User: What is the target, and where does the binder sit?

Advisor: The target is an Mth938-like domain-containing protein from Profftella, possibly just one domain of it. A nanobody is modelled against a site where strands meet a neighboring helix.

User: Here is the target sequence: MELKKIINTKHQTIVAYTNYGVKFRNGIFYTKSFLVSPEIDPIFWSINKYNFLTKKDFIHISKFNPSVVILGTGNIQHFIHPKLTYILTQKNIGIECMNNQAACRTYNILVSDDIKAMLALILD

And the starting nanobody: EVQLVESGGGVVQPGGSLRLSCVASRIGFGFILMAWYRQTPGNQRDWLATILSSSFISYADSVKGRFTVSRDNAKNTVYLQMNSLRPEDTALYYCRDRFYGYWGQGTLVTVSS

Folding the sequences together gives this model.
Amino acid sequence: MELKKIINTKHQTIVAYTNYGVKFRNGIFYTKSFLVSPEIDPIFWSINKYNFLTKKDFIHISKFNPSVVILGTGNIQHFIHPKLTYILTQKNIGIECMNNQAACRTYNILVSDDIKAMLALILD
Amino acid sequence: EVQLVESGGGVVQPGGSLRLSCVASRIGFGFILMAWYRQTPGNQRDWLATILSSSFISYADSVKGRFTVSRDNAKNTVYLQMNSLRPEDTALYYCRDRFYGYWGQGTLVTVSS
């Protein structure tokens, strides 16, 4: 009987969002910005404020080919100019911006519905 | 506290169309993650479609191509346009806020000749 190592990728979700970081179901705790999807481990992201985002960030994100990107822009929602996210629109990839708490919750809900979501979370 | 109110249900012939509306009671509610479901007697509610606040929409295979979800954020309203209706589409239709956890009361659609 093989009980232990097969972790269903549907369960690679966030179990805690706190004042100082984010904990995933696999136990790993992140205090810096990251990209994550159900099929990949969190990838370190050097952006620590929404206003440092560039087109290159969204070009990089687009290469993962998610159905939708959930962008957490920090403790409050910030406006992200469409010129930065245009590559996603061209590829029919959704982009949804919100504060970090809402982003984590939205990501978990979409993953539970088997939607190919990517969470891009900016932690300051 | 928010109430979701569905409307637009009714009786329609096979092949016909209906548009359902779901209105949130509080102005400035701000839809984040809304979904449509339907339920026939004795069955669980079936997911039909999900719409996020900007542009992302996803459909169940059973309704893809026939049903369209849209929204009007100024009116705090989400719509379900149902085309090419069939007798098996007869059900109580619900909208749901998945983010905050609210259900509407449902609106009945009957497709019969």
């Amino acid at each position: 009987m093989e009980l232990k190592k097969i972790i269903n990728t549907k369960h690679q979700t966030i179990v805690a969002y706190t004042n100082y970081g984010v904990k995933f179901r696999n136990g790993i705790f992140y205090t810096k910005s990251f990209l994550v999807s159900p099929e990949i481990d969190p990838i370190f992201w050097s952006i620590n404020k929404y206003n440092f985002l560039t087109k290159k960030d969204f070009i990089h994100i687009s290469k993962f080919n998610p159905s939708v990107v959930i962008l957490g822009t920090g403790n409050i929602q910030h406006f992200i100019h469409p010129k930065l996210t245009y590559i996603l629109t061209q590829k029919n990839i959704g982009i949804e911006c919100m504060n970090n708490q809402a982003a984590c919750r939205t990501y978990n809900i979409l993953v539970s519905d088997d939607i190919k979501a990517m969470l891009a979370l900016i932690l300051d | 506290e928010v109430q979701l109110v569905e409307s637009g249900g009714g009786v329609v012939q096979p092949g016909g169309s209906l548009r359902l509306s779901c209105v949130a009671s509080r102005i400035g509610f701000g839809f984040i993650l809304m979904a449509w479901y339907r339920q026939t007697p004795g069955n669980q509610r079936d997911w039909l479609a999900t719409i996020l606040s900007s542009s992302f929409i996803s459909y169940a295979d059973s309704v893809k191509g026939r049903f369209t979800v849209s929204r009007d954020n100024a009116k705090n309203t989400v719509y379900l346009q149902m085309n090419s209706l069939r007798p098996e589409d007869t059900a109580l239709y619900y909208c749901r806020d998945r983010f905050y956890g609210y259900w509407g009361q449902g609106t009945l659609v009957t497709v019969s000749s």

How do they meet?

Advisor: The structures are predicted, and every effect on binding is a call based on how the modelled interface is rated, with nothing measured. Numbering is sequential along each chain, with no antibody scheme.

The binder's CDR2 loop, L52 through F56, gathers around target strand residue E96. On the target helix, binder L33 of CDR1 touches I109 and L110. In CDR3, R98 forms a salt bridge with target D113, and F99 rests on target A102 and R105.

User: What does S53→I do in CDR2?

Advisor: The calculation favors it, so it becomes the working design. Serine hydrogen-bonds to target E96 through both backbone and side chain, whereas isoleucine only grazes it. Binder F56 gains packing against E96, so the benefit may come from how the loop settles.

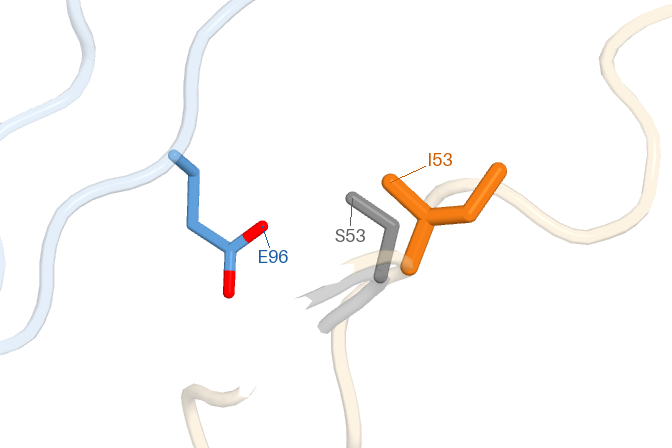
S53→I beside target E96, with the old side chain gray, the new one orange and target residues blue. Each close-up shows one of several predicted models, with close polar atoms joined by dashes; the discussion ignores those that don't recur across predictions.

User: And F29→A in CDR1?

Advisor: It is computed to be about neutral and is not kept. Neither residue has lasting contact with the target, which probably explains why the ring can go.

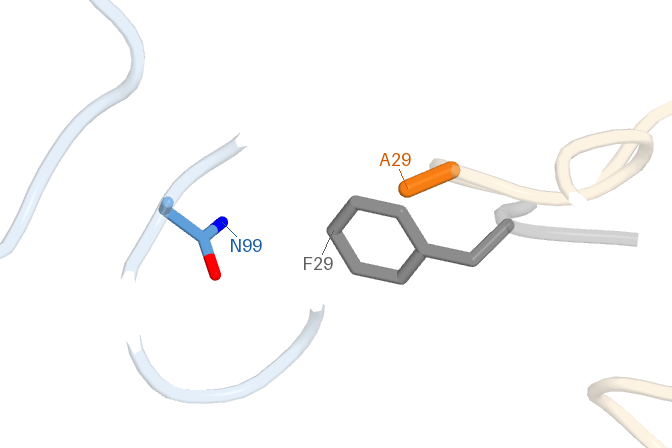
F29→A, with target N99 drawn.

User: What about S54→K + F56→L?

Advisor: The pair underperforms in silico and is dropped. Lysine keeps the backbone hydrogen bond to target E96 but replaces serine's side-chain bond with packing. Leucine holds target I115 and adds L110, while giving up the phenylalanine's contacts with S67, V68 and E96. Binder L52 also leaves L110. A looser hold on the strands is plausible, but neither change is isolated.

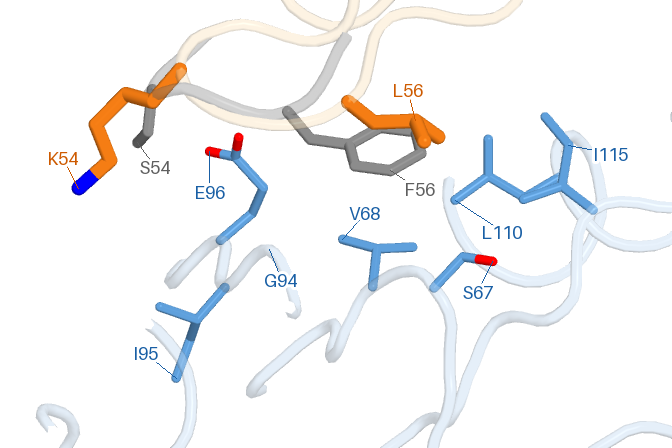
S54→K + F56→L among target S67, V68, E96, L110 and I115.

User: How does F99→L fare in CDR3?

Advisor: It outperforms the working design in silico and is carried forward. Leucine preserves the packing on target A102 and R105, along with the backbone hydrogen bond to R105, and adds T106. Binder L52 also shifts from target L110 to T106. A compact, branched side chain seems to nestle against this helix more easily than a flat ring.

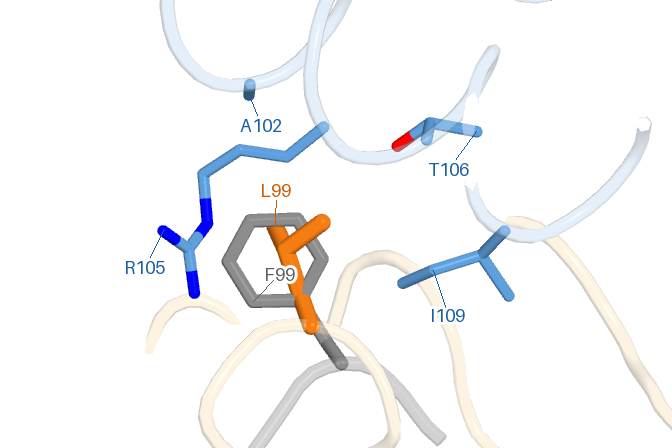
F99→L against target A102, R105, T106 and I109.

User: What happens with S55→G?

Advisor: The calculation disfavors it, so serine stays. The backbone hydrogen bond to target E96 survives, but binder L52 slips from target T106 back to L110. Glycine may make the loop too flexible, although the contacts show little direct loss.

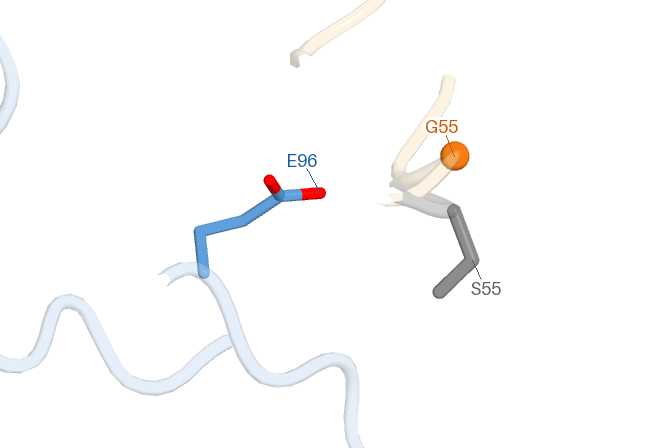
S55→G next to target E96.

User: How about F29→T + S54→R?

Advisor: This combination is computed to be favorable, and both changes join I53 and L99 in the working design. Binder position 29 still stays clear of the target. Arginine retains the backbone hydrogen bond to target E96, loses serine's side-chain bond and forms no steady salt bridge. Elsewhere, binder Y100 gains packing on target R105, while binder F56 lets go of S67. The gain may be indirect, and neither change can claim it alone.

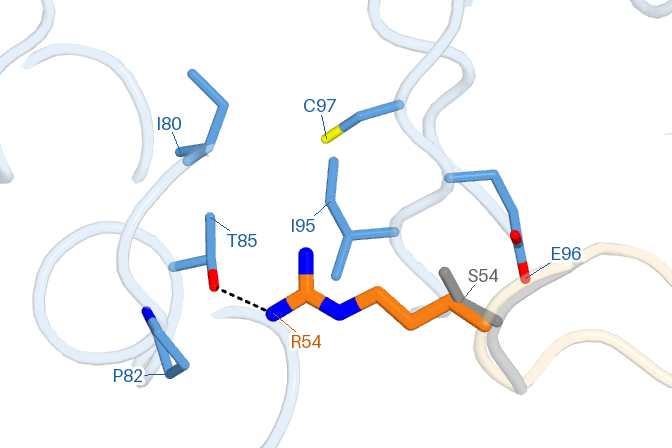
S54→R near target I80, P82, T85 and E96.

User: What comes of L52→F + R54→Y?

Advisor: It is strongly disfavored by the calculation and is set aside. Phenylalanine keeps leucine's contacts with target E96 and T106 and adds I70 and L110. Tyrosine keeps the backbone bond to E96 and also packs against it. Extra contacts need not mean a better fit: a ring at 52 might crowd the space between strands and helix, though this trial cannot separate the changes.

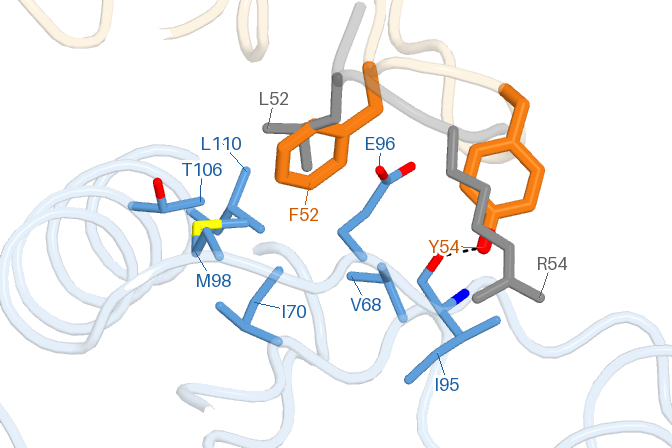
L52→F + R54→Y among target I70, E96, T106 and L110.

User: And L33→Y in CDR1?

Advisor: It underperforms by a wide margin in silico, so leucine remains. Leucine touches only target I109 in the working design, while tyrosine spreads over T106, I109 and L110. Binder S55 gains a hydrogen bond to the backbone of target I95, but binder L52 loses T106. The larger ring may be intruding on space that L52 needs.

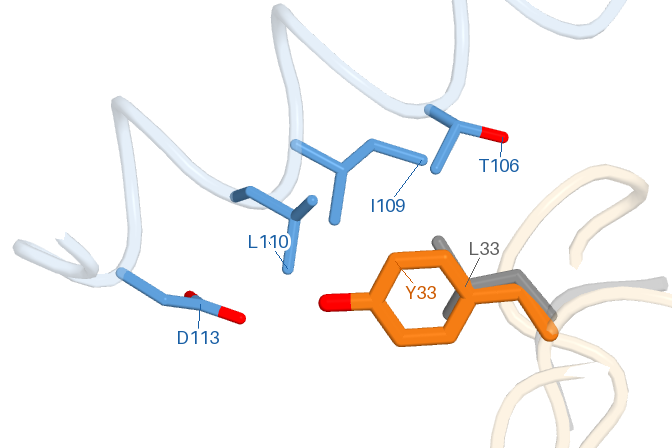
L33→Y facing target T106, I109, L110 and D113.

User: What does I53→V do?

Advisor: The calculation sees little difference, and isoleucine stays. In the current pose, both residues hydrogen-bond to target E96 through the backbone. Both are also branched near the main chain, so they may support a similar loop shape.

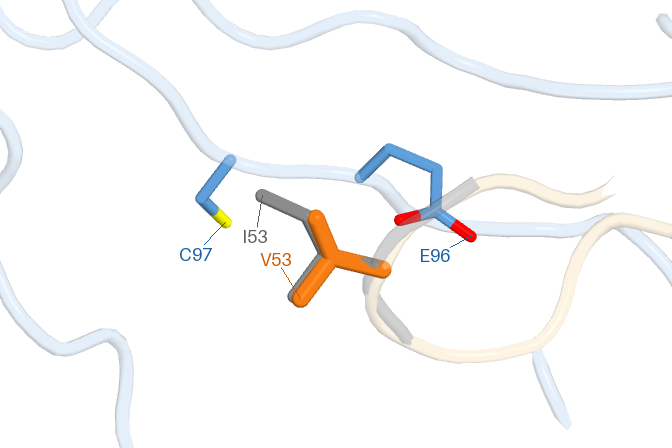
I53→V beside target E96 and C97.

User: What about I53→Y + L99→E?

Advisor: Together they are computed to be highly unfavorable, and neither is kept. Tyrosine maintains the backbone bond to target E96. Glutamate forms a salt bridge with target R105 but abandons leucine's packing on A102 and T106, while binder Y100 adds a hydrogen bond to R105. An exposed charge pair may be a poor trade for nonpolar packing, though the tyrosine at 53 could share the blame.

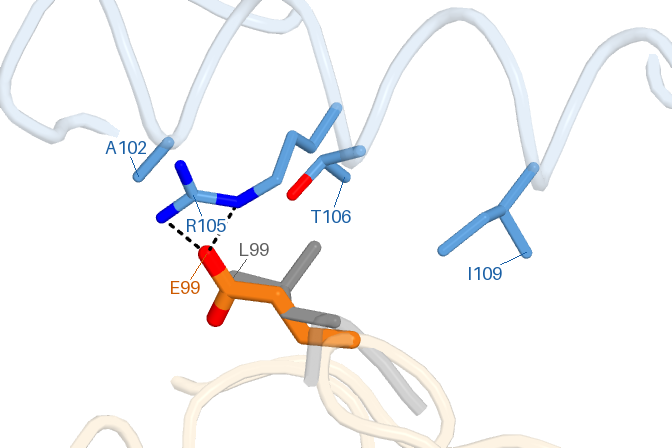
L99→E by target A102, R105, T106 and I109.

User: How does R54→Y do by itself?

Advisor: It comes out about level in silico, so arginine stays. Tyrosine keeps the backbone bond to target E96, packs on E96 and C97, and hydrogen-bonds to Q77, all without a computed benefit. Since it is tolerated alone, L52→F is the likely cause of the large drop when the two are paired.

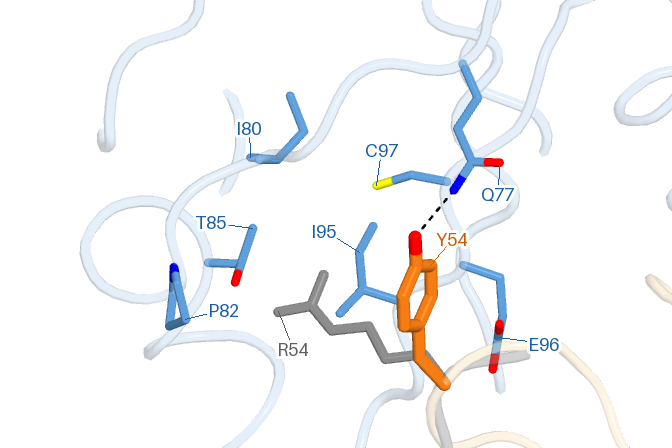
R54→Y near target Q77, E96 and C97.

User: And R54→W + Y100→K?

Advisor: The calculation disfavors this pair, leaving the working design as it is. Tryptophan holds the backbone bond to target E96, packs on it and adds a hydrogen bond to the backbone of C97. Lysine loses the tyrosine's packing on target R105, and binder L99 loses A102. Putting a positive charge near R105 could loosen CDR3, but tryptophan's share is unknown.

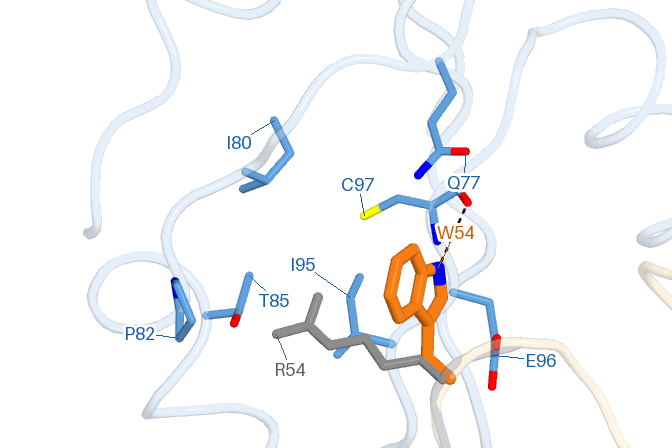
R54→W near target Q77, E96 and C97.

User: What happens with L52→H + R98→H?

Advisor: It underperforms severely in silico and is discarded. Before the changes, binder L52 packs on target E96 and T106, while binder R98 lies on I109 and pairs with D113. Afterward, the nanobody cannot be placed reliably, so there are no new contacts to read. Histidine is more polar than leucine, and shorter and less often charged than arginine, so either change could hurt.

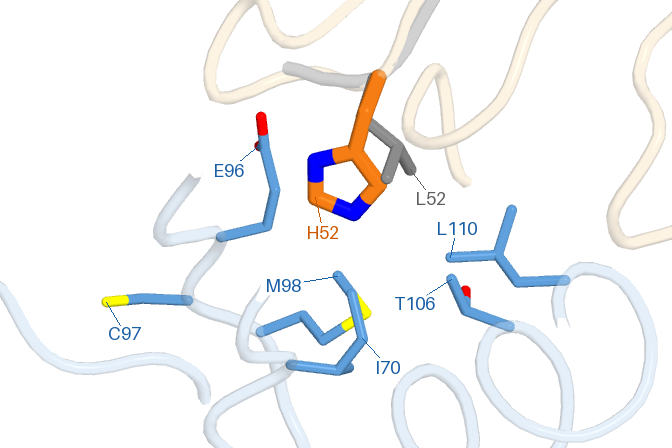
L52→H, laid onto the earlier design's pose, near target I70, E96, T106 and L110.

User: How does F56→V fare?

Advisor: The computed effect is roughly neutral, and phenylalanine is retained. Valine gives up the ring's contacts with target V68, E96 and I115 and makes no steady ones of its own. However, binder I57 moves onto V68 and I115, and binder S55 adds a hydrogen bond to E96. The neighbors appear to compensate, keeping this nonpolar patch covered.

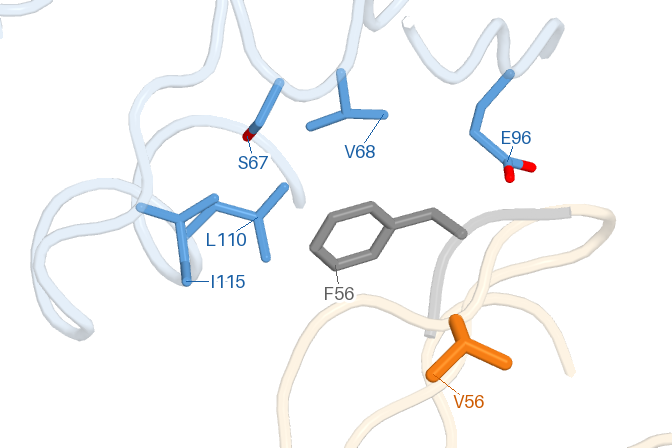
F56→V with target V68, E96 and I115.

User: What about R54→G?

Advisor: The calculation is largely indifferent to it, so it is not adopted. Glycine makes the same backbone bond to target E96, while binder L52 picks up target L110 and binder F56 picks up S67. Arginine's side chain therefore seems to contribute little directly.

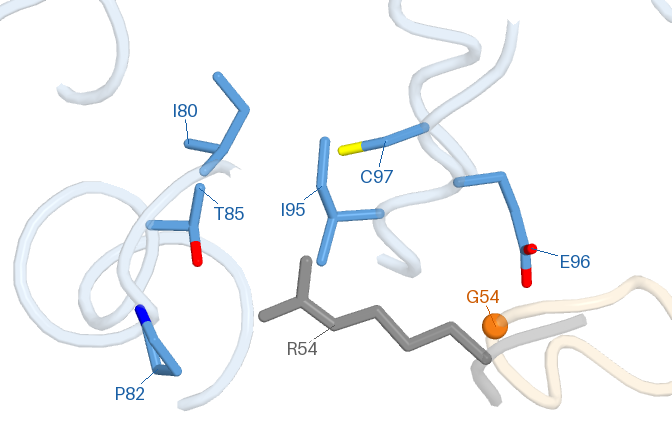
R54→G near target I80, P82, T85 and E96.

User: And L52→H on its own?

Advisor: It is computed to be very unfavorable, and leucine stays. Where leucine packs on target E96 and T106, histidine leaves the complex without a dependable pose. A polar ring probably suits this tight, largely nonpolar spot poorly. This change is enough to explain the earlier result with R98→H, whose own effect remains unknown.

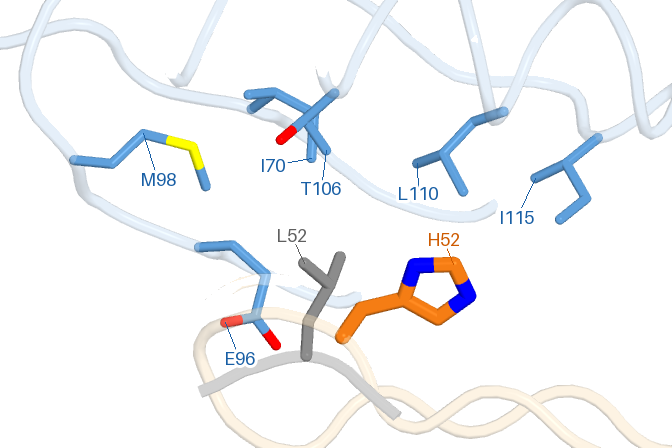
L52→H, superimposed on the earlier design's pose, among target I70, E96, M98 and T106.

User: What does F56→H + Y100→W do?

Advisor: The pair is heavily disfavored by the calculation and is not kept. Histidine retains the contacts with target V68 and E96 and hydrogen-bonds to the backbone of S67, but loses I115. Tryptophan packs on target R105 as tyrosine does. Binder L52 also loses T106, and binder S55 loses its backbone bond to E96. These losses cluster in CDR2, which suggests histidine unsettles the loop, without clearing tryptophan.

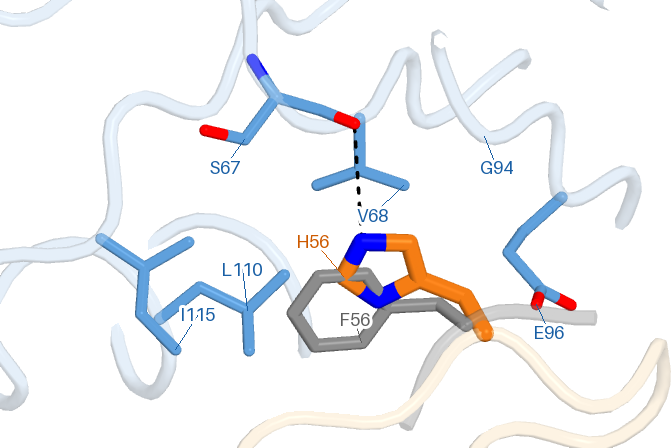
F56→H beside target S67, V68, E96 and I115.

User: How about R54→G + F56→W?

Advisor: It roughly ties the working design in silico, and neither change is adopted. Glycine preserves the backbone bond to target E96. Tryptophan reproduces phenylalanine's packing on target V68, E96 and I115, plus its backbone bond. With R54→G neutral alone, position 56 appears to have room for a larger ring.

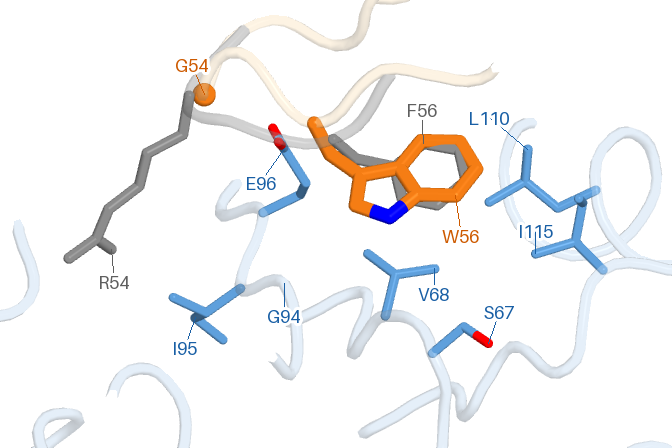
R54→G + F56→W around target V68, E96 and I115.

User: And S55→D?

Advisor: It is computed to make little difference, so serine stays. Aspartate keeps the backbone bond to target E96 and adds a hydrogen bond to the backbone of I95. That gain might be offset by placing a negative charge near E96. Unlike glycine, a short polar side chain is tolerated here.

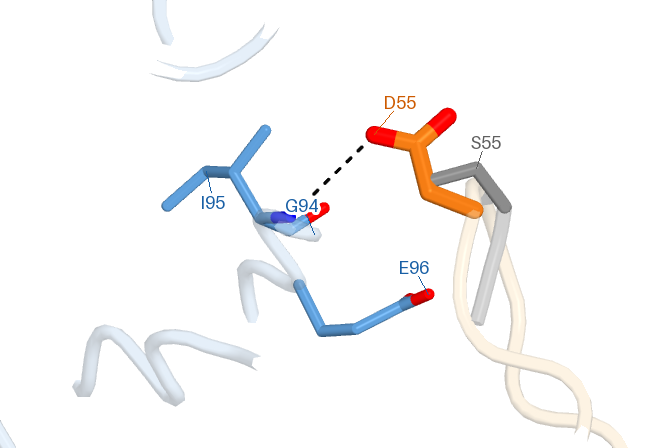
S55→D alongside target G94, I95 and E96.

User: Which design comes out best overall?

Advisor: The one carrying F29→T + S53→I + S54→R + F99→L. It far outperforms the start in silico, and its interface is predicted with confidence.

Its sequence is: EVQLVESGGGVVQPGGSLRLSCVASRIGTGFILMAWYRQTPGNQRDWLATILIRSFISYADSVKGRFTVSRDNAKNTVYLQMNSLRPEDTALYYCRDRLYGYWGQGTLVTVSS

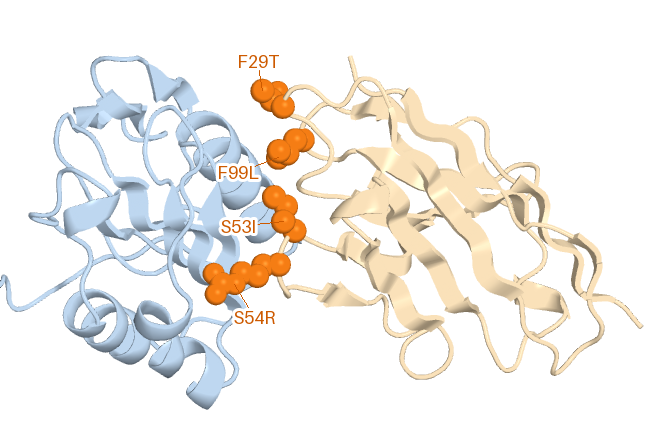
The whole final complex, with the target pale blue, the binder pale orange and side chains that differ from the start as orange spheres.

User: So what does this target want from a binder?

Advisor: The predictions favor a CDR2 backbone that hydrogen-bonds to target E96 from positions 53 through 56, flanked by well-fitted nonpolar side chains. Binder position 53 does well with isoleucine or valine, 54 accepts anything from glycine to tyrosine among the single changes tried, and 55 prefers serine or aspartate to glycine. Target V68 and I115 appear to need nonpolar cover, whether from phenylalanine or tryptophan at 56 or from binder I57.

Along the target helix, the calculation favors leucines: binder L33 on I109, L52 between T106 and strand residue E96, and L99 on A102, R105 and T106. The best design also has binder I32 on target M98, Y100 on R105 and R98 paired with D113, though none of these is tested alone.

The predictions argue most clearly against rings at binder positions 33 and 52. Histidine at 56, glutamate at 99 and lysine at 100 are also suspect, but appear only in pairs. Throughout, a close fit seems to matter more than added bulk or extra contacts.